# An antibody against a helical Rothia protein

Near the end of the target's chain, a glutamate projects from a helix, and the backbone of an antibody loop gathers around it. The target is a DUF6457 domain-containing protein from Rothia, possibly just one domain of it, and our binder is an antibody Fv.

Here is the target: MTEKSPHDLELARQFLAQLADRLNLDPALIGQTMPHLLSMTKHVAHGVVRPAAPLAAFLVGYAAGQAPGQDADEQVEGVRAALEQVEILIDEYKERADG

And here is the starting design: VH: QVQLQQSGADLVRPGASVKLSCTASGFTDDGIWIHWVKQRPEQGLEWIGRIQLDDGTSKYAPKFQDKATLTADTSSNTAYLQLSSLTSEDTAVYYCGRGITQGSWGQGTTLTVSS VL: DIVMTQSQKLMSTSVGDRVSITCKASQIISNSLAWYQQKPGQSPKPLIYLASNRNTGVPDRFTGSGSGTDFTLTINNVQSDDLADYFCLQYRQYPFTFGAGTKLELK

The predicted pose of the binder on its target:
Amino acid sequence: MTEKSPHDLELARQFLAQLADRLNLDPALIGQTMPHLLSMTKHVAHGVVRPAAPLAAFLVGYAAGQAPGQDADEQVEGVRAALEQVEILIDEYKERADG
Amino acid sequence: QVQLQQSGADLVRPGASVKLSCTASGFTDDGIWIHWVKQRPEQGLEWIGRIQLDDGTSKYAPKFQDKATLTADTSSNTAYLQLSSLTSEDTAVYYCGRGITQGSWGQGTTLTVSS
Amino acid sequence: DIVMTQSQKLMSTSVGDRVSITCKASQIISNSLAWYQQKPGQSPKPLIYLASNRNTGVPDRFTGSGSGTDFTLTINNVQSDDLADYFCLQYRQYPFTFGAGTKLELK
Repeated sequence: MTEKSPHDLELARQFLAQLADRLNLDPALIGQTMPHLLSMTKHVAHGVVRPAAPLAAFLVGYAAGQAPGQDADEQVEGVRAALEQVEILIDEYKERADG
Repeated sequence: QVQLQQSGADLVRPGASVKLSCTASGFTDDGIWIHWVKQRPEQGLEWIGRIQLDDGTSKYAPKFQDKATLTADTSSNTAYLQLSSLTSEDTAVYYCGRGITQGSWGQGTTLTVSS
Repeated sequence: DIVMTQSQKLMSTSVGDRVSITCKASQIISNSLAWYQQKPGQSPKPLIYLASNRNTGVPDRFTGSGSGTDFTLTINNVQSDDLADYFCLQYRQYPFTFGAGTKLELK
């Protein structure tokens, strides 16, 4: 199984929106960042090692949460900024493997 | 070790478009990043953007978002830099590089935009 | 954008000398700083990454130092082969940005 079904992704969105509510977070946060987070975890798993992927997602959320924006749009940008650092680090790791 | 072969020098007229190529070989992992850099004597080195070869995901410097389009052909391990609406400001040497800090760079492609 | 300033555009030196090339970032970039060497007619060659780590094949006489905003490339016992342009690059955040370069030439 190389791709998630549309049904699986919709179940994930519904679960995560409810989880965000339970954690007192705006559900728009995960709804707007989910594609970026899934892409990042795929890149970490394949470019570094699979166990690092969920832990990288944790660190992204933790870093973004230390200076959160006041609305969902600002909070999404905080997550995207943290994801950018993950992408840069993955590229450094791939350079080491080539050289 | 990764090796990068860039397309040859090109002479084009203002207003046209051009597509420069960079073919990678010698790598062991899927999804290597290819970076593009522009060099002019007065402007120095400018990072244009980067693209992941296997899925085409890209990031651009804001200065180049309306000028440059990065694409990739996974079957040939080739990255492309398309430059549109060419002006004399686009006359430069363009480099591709595997990574930005440690990897090999290509030999450069000289683009001349002249009436 | 993070501006990288190399205050010396041209430095004259002699074989055997010690030369220090500086680079200053407009904001904190921690140690996400690389140095490049470019000889006439050639592609830029990566020398240093993470501010102080030499790339493979780079002679020991090249050393990088600094963190935060102030960085230095030091070349000990300069050789004629070291005559080139030297650029710093920050890769802390997009867009990546280069310094304007420092040309090293013989007296």

Numbering runs sequentially along each chain. I call binder residues heavy or light, and the rest belong to the target. Every structure and effect I describe is computed, and none is measured.

That glutamate is E95, held by heavy residues 100 to 103 in CDR-H3. It belongs to an acidic stretch that includes E84, E87, D91 and D98, while a second helix presents K42, H43 and H46. Each step modifies the best design so far, the incumbent, and is compared with it.

## The rim of the site

We begin with R to L at light position 92, which is predicted to make binding weaker. The arginine's backbone hydrogen-bonds to Q85, and with leucine there is no reliable model of the complex. Leucine could offer the same backbone bond, so the loss may reflect removing a positive charge near an acidic surface.

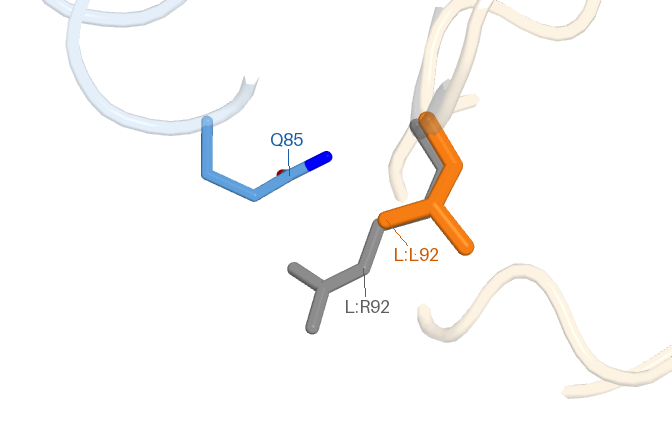
Light R to L at position 92 beside target Q85, with the old side chain gray, the new one orange and the target blue. Each close-up shows one of several predicted models, with close polar atoms joined by dashes; a bond that most other predictions lack is treated as absent in the text.

The replacement of D with S at heavy position 30 is neutral for predicted affinity. The aspartate's backbone bonds to K94, whereas serine makes no lasting contact. That bond seems dispensable, and we keep the incumbent.

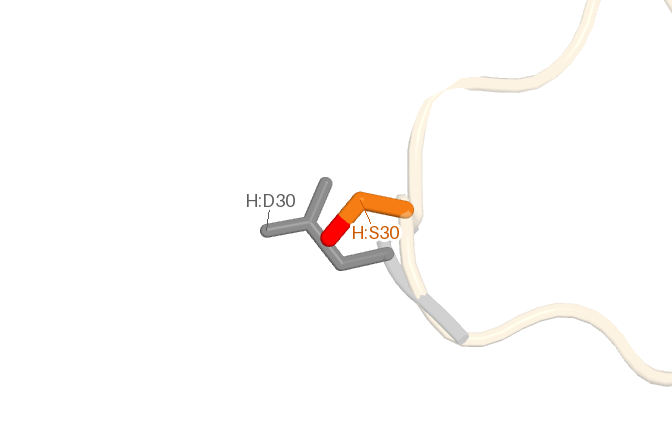
Heavy D to S at position 30, with no target residue near enough to draw.

## Facing E87 and D91

The variant with H to K at heavy position 35 and R to S at heavy position 50 is predicted to bind less avidly than the incumbent. Heavy H35 hydrogen-bonds to target D91, and heavy R50 forms a salt bridge with target E87. With both replaced, the docking becomes uncertain, and we cannot say which is missed more.

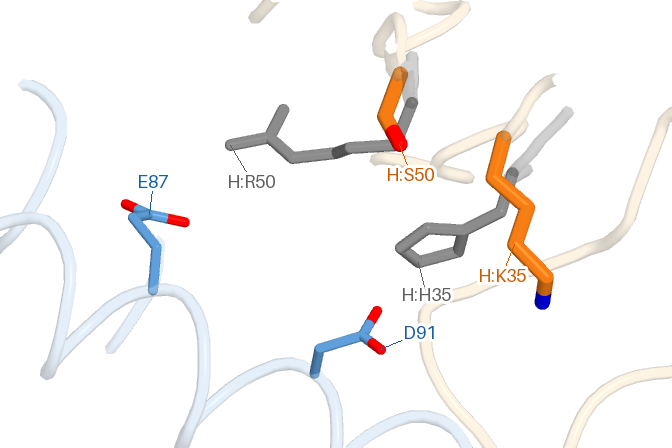
Heavy H to K at position 35 and R to S at position 50, with target E87 and D91.

The binder bearing W to Y at heavy position 33 is predicted to engage the target far more tightly. Tryptophan lies against I90, D91 and K94. Tyrosine keeps I90 and D91 and adds a hydrogen bond to E87, so it plausibly supplies both a ring for packing and a hydroxyl suited to a carboxylate. Heavy T57 now meets target H43, although heavy R50 loses its salt bridge and heavy G31 its bond to K94. This becomes the incumbent.

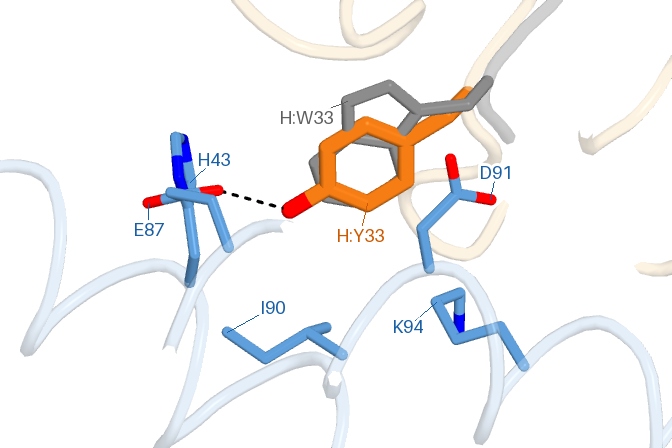
Heavy W to Y at position 33, among target H43, E87, I90, D91 and K94.

## The heavy loops and the helix end

With D to P at heavy position 30, predicted binding weakens. The backbone bond to K94 goes, but serine loses that harmlessly. Here heavy Y33 also leaves I90, and heavy D55 loses its bonds to K42 and H43. Proline's rigidity may be shifting the loop and its neighbors.

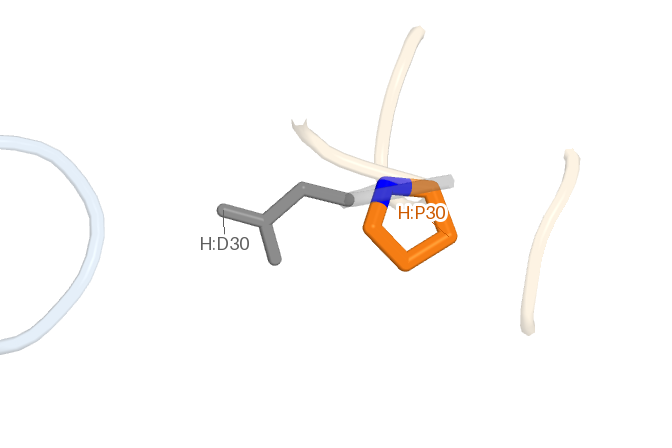
Heavy D to P at position 30, with the old binder laid onto the new pose and no target residue close enough to show.

Three heavy replacements together, G to H at position 31, Q to K at position 102 and G to H at position 103, make predicted binding stronger. At 31, a glycine that grazes K94 gives way to a ring resting on H46 and G47. Lysine at 102 keeps the glutamine's contacts with E95. Histidine at 103 retains the backbone bond to E95, adds a bond to that residue's backbone, and packs against E95 and D98. The histidines may fill empty space, and lysine suits the acidic surroundings, but the credit stays shared. All three go forward.

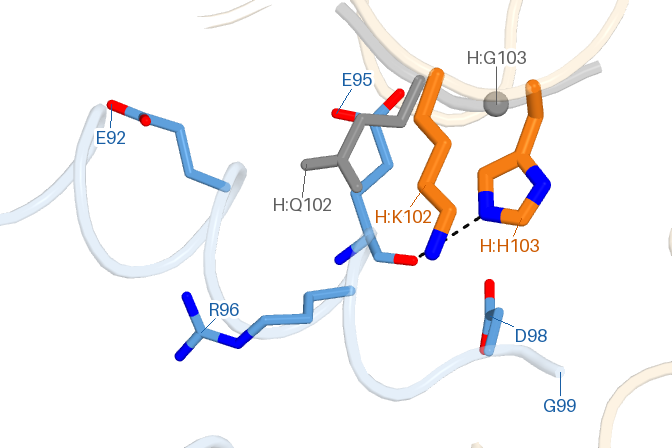
Heavy Q to K at position 102 and G to H at position 103, near target E95, R96 and D98.

Replacing F with Y at heavy position 27, T with L at heavy position 101 and F with A at light position 96 reduces predicted affinity. Position 27 gives up only a faint touch on D98. Leucine leans on E92 and E95 but cannot make threonine's side-chain bond to E95, and alanine no longer reaches I88 as phenylalanine does. Either of those losses could matter.

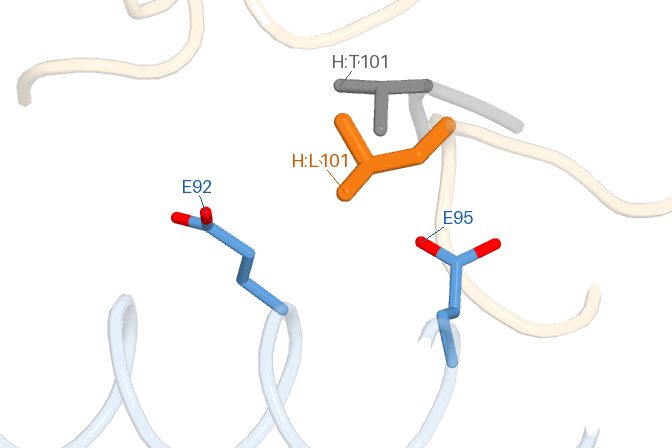
Heavy T to L at position 101, beside target E92 and E95.

The variant with R to W at heavy position 98, G to K at heavy position 99 and F to Y at light position 96 is expected to bind far less avidly. In the incumbent, heavy R98 bonds to the backbone of K94 and pairs with D98, heavy G99 brushes D91 and E95, and light F96 covers I88. The variant finds no convincing pose. Lost charge pairing and crowding are both reasonable suspects.

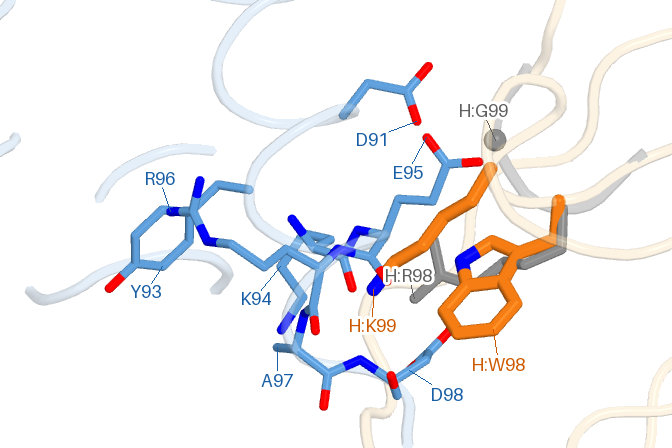
Heavy R to W at position 98 and G to K at position 99, laid onto the earlier pose near target D91, K94, E95 and D98.

## Across the two helices

The binder bearing H to L at heavy position 31 and Y to A at heavy position 33 is expected to hold the target far less tightly. Leucine keeps H46 but not G47. Alanine gives up E87 and I90 and scarcely reaches D91, and heavy H35 loses its bond to D91 too. New salt bridges elsewhere do not appear to compensate.

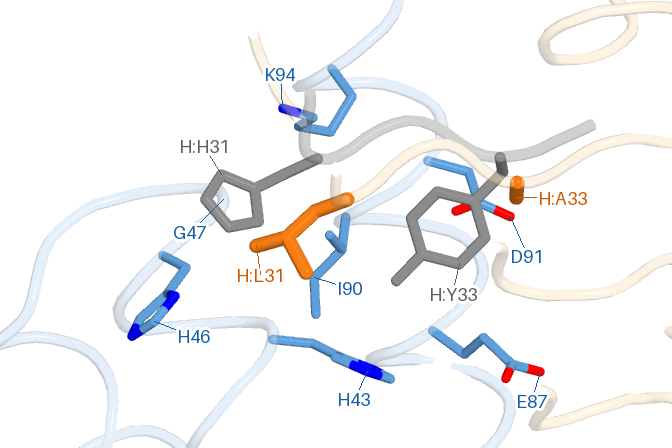
Heavy H to L at position 31 and Y to A at position 33, with target H46, G47, E87, I90 and D91.

With D to W at heavy position 54, predicted binding weakens sharply. Aspartate has no stable contact, while tryptophan packs against H43 and hydrogen-bonds to it. However, heavy H31 loses G47, heavy Y33 loses I90, and heavy D55 loses its salt bridge to K42. In this setting, the large ring seems to gain its place by displacing its neighbors.

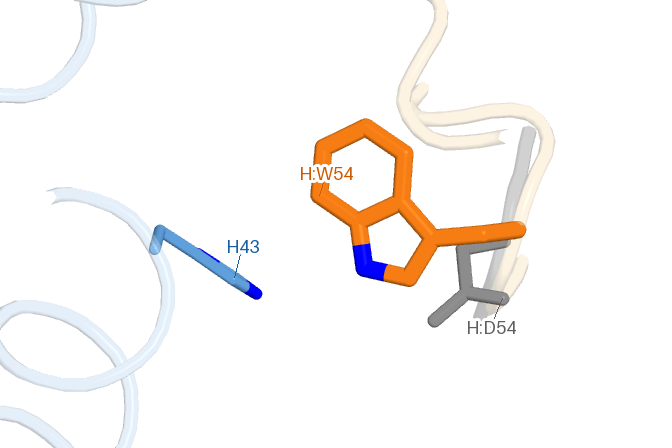
Heavy D to W at position 54 beside target H43, with the old binder laid onto the new pose.

## Around E95 and H43

G to N at heavy position 99 makes modelled binding weaker. Where glycine only skims the target, asparagine packs against E95 and bonds to it. But heavy R98 lets go of K94, and heavy V2 of D98, which suggests there is little room for a side chain here.

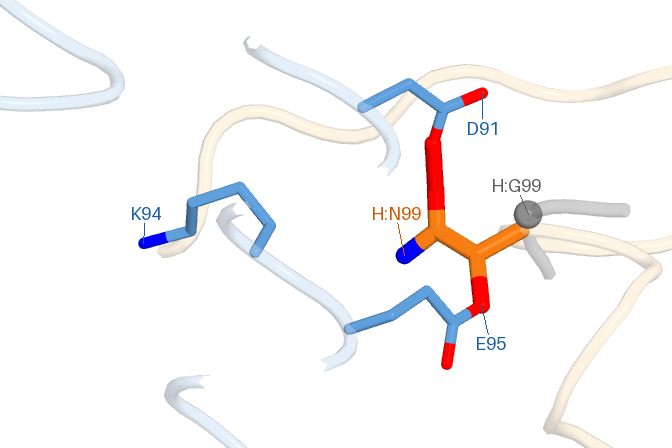
Heavy G to N at position 99, with target D91, K94 and E95.

Replacing D with T at heavy position 55, G with A at heavy position 99 and H with P at heavy position 103 greatly reduces predicted affinity. No dependable pose emerges, so we must reason from chemistry. Threonine lacks the charge that aspartate offers K42, alanine adds bulk close to the helix, and proline has no backbone NH to donate to E95.

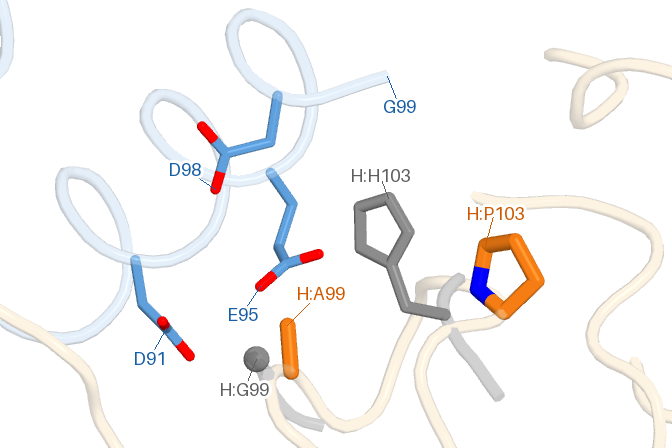
Heavy G to A at position 99 and H to P at position 103, near target D91, E95, D98 and G99.

The variant with H to L at heavy position 31, Y to I at heavy position 33 and T to S at heavy position 57 is predicted to bind much less avidly. Leucine keeps H46 and G47 this time, and adds K94. Isoleucine retains D91 but loses E87 and I90, and serine gives up threonine's bond and most of its contact with H43. The result fits a need for tyrosine at 33, without isolating it.

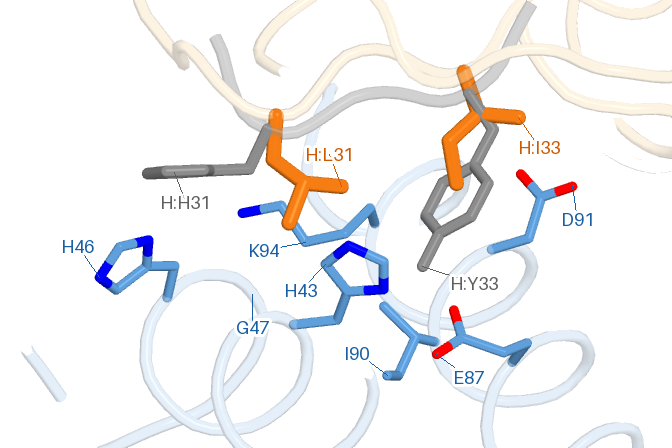
Heavy H to L at position 31 and Y to I at position 33, among target H46, G47, E87, I90, D91 and K94.

The binder bearing H to Y at heavy position 31, K to Q at heavy position 102 and H to G at heavy position 103 is predicted to engage far less tightly. Tyrosine touches H46 but misses G47. Glutamine preserves lysine's contacts, while glycine keeps only the backbone bond to E95. This undoes two earlier replacements and alters the third, again supporting them as a group.

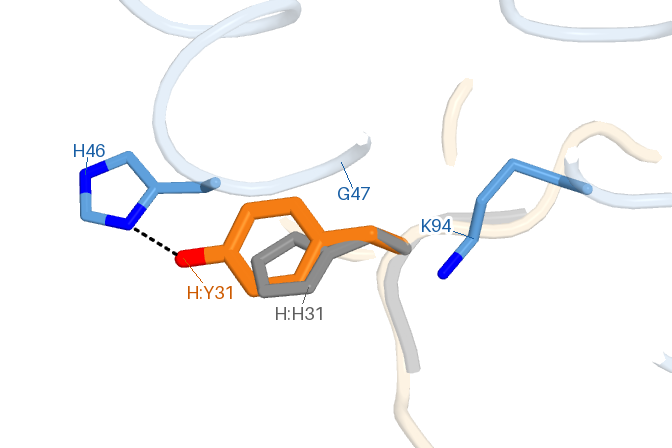
Heavy H to Y at position 31, beside target H46, G47 and K94.

## The center of the site

With Y to R at heavy position 33 and G to A at heavy position 99, expected binding falls steeply. Arginine looks well placed: it forms salt bridges with E87 and D91, bonds to H43, and packs against I90 and K94. Alanine presses on E95. Yet heavy D29 loses its salt bridge to K94, heavy H31 leaves G47, and heavy R98 loses its bond to the K94 backbone, as it does with asparagine at 99. Crowding at 99 could be responsible, so we cannot simply blame the arginine.

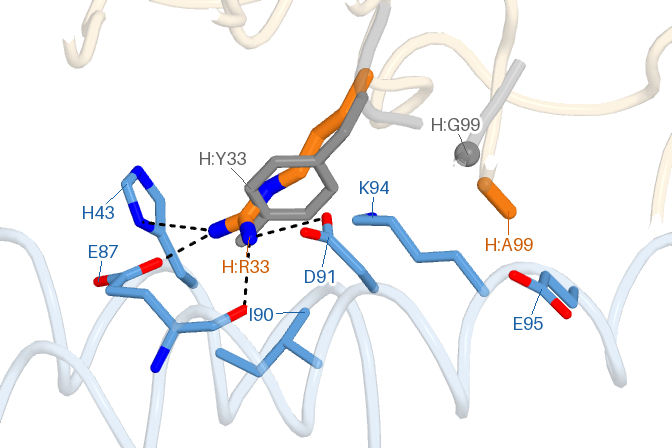
Heavy Y to R at position 33 and G to A at position 99, with target H43, E87, D91, K94 and E95.

I to T at heavy position 100 makes no appreciable difference to predicted binding. Both residues bond to E95 through the backbone, which probably explains the tolerance. Heavy K102 and light Y49 pick up R96, heavy T57 loses its bond to H43, and the incumbent stays.

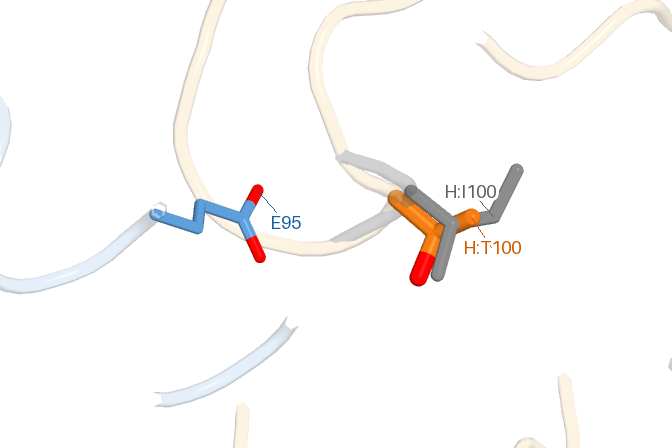
Heavy I to T at position 100, beside target E95.

Replacing Y with W at heavy position 33, I with V at heavy position 100 and H with G at heavy position 103 lowers predicted affinity. Valine preserves the backbone bond to E95. Tryptophan still covers I90 and D91 but lacks the bond to E87, and glycine loses steady contact with the target. Those two reversions are the likelier causes.

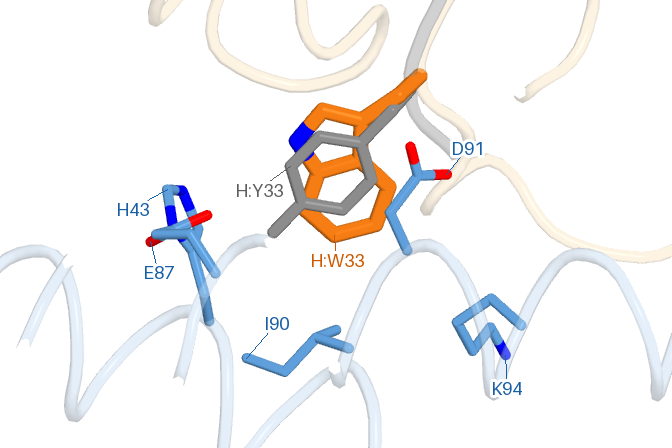
Heavy Y to W at position 33, among target H43, E87, I90, D91 and K94.

## The histidine patch

The variant with Q to L at heavy position 52 and D to W at heavy position 54 is predicted to bind more avidly than the incumbent. Leucine settles against H43, which glutamine hardly reaches. Tryptophan, replacing an unengaged aspartate, lies across K42, H43 and H46 and bonds to H46. Heavy D30 also bonds to H46, and heavy H31 adds H43 and K94, although heavy T57 loses its bond to H43 and heavy H103 its own backbone's bond to E95.

Remember that this tryptophan alone fares far worse. Leucine makes the difference, perhaps by letting the ring seat without disturbing its neighbors, though we never see leucine by itself. Both replacements are kept.

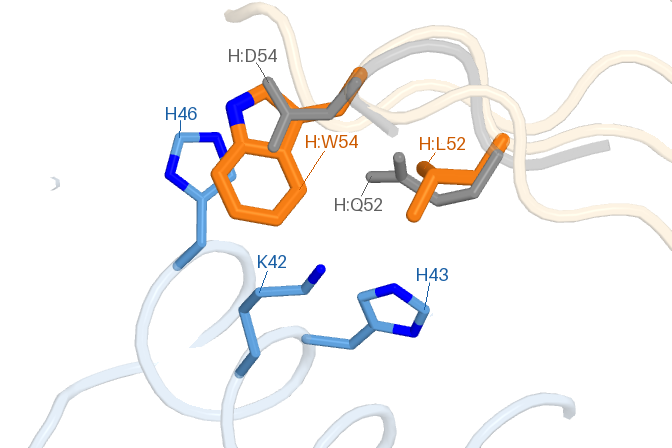
Heavy Q to L at position 52 and D to W at position 54, against target K42, H43 and H46.

## What the target asks for

That design is the best overall, with a confidently modelled interface and far stronger predicted binding than the start. It carries heavy H31, Y33, L52, W54, K102 and H103.

Here is its sequence: VH: QVQLQQSGADLVRPGASVKLSCTASGFTDDHIYIHWVKQRPEQGLEWIGRILLWDGTSKYAPKFQDKATLTADTSSNTAYLQLSSLTSEDTAVYYCGRGITKHSWGQGTTLTVSS VL: DIVMTQSQKLMSTSVGDRVSITCKASQIISNSLAWYQQKPGQSPKPLIYLASNRNTGVPDRFTGSGSGTDFTLTINNVQSDDLADYFCLQYRQYPFTFGAGTKLELK

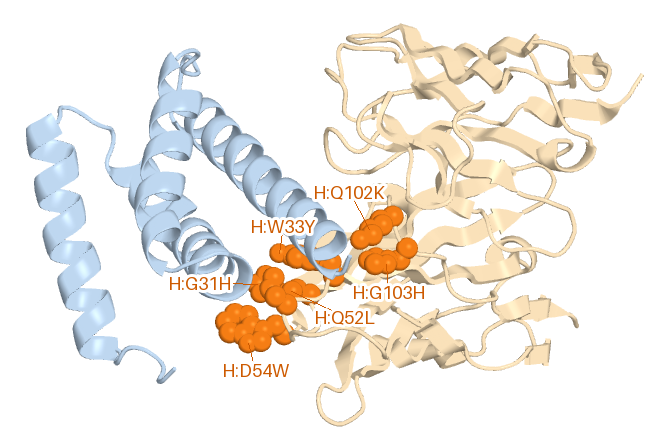
The whole final complex, with the target pale blue, the binder pale orange and the side chains that differ from the start as orange spheres.

On the acidic helix, the predictions most clearly favor tyrosine at heavy 33, bonding to E87 while packing against I90 and D91. They favor keeping heavy H35 opposite D91, heavy R98 opposite K94 and D98, and an aromatic light F96 over I88, although those were changed only in combination. Light R92 is preferred over leucine.

Around E95, they favor a loop that offers backbone hydrogen bonds, with glycine at heavy 99 and threonine at heavy 101. Heavy 100 tolerates threonine as well as isoleucine. Heavy K102 and H103 are supported as a set with heavy H31, which rests on H46 and G47. At K42, H43 and H46, the preference is for heavy L52 and W54 together, beside the negative charge of heavy D55.

The predictions argue against proline at heavy 30, added bulk at heavy 99, and tryptophan at heavy 54 while glutamine remains at 52. Above all, they favor new contacts that leave the neighboring loops seated on both helices.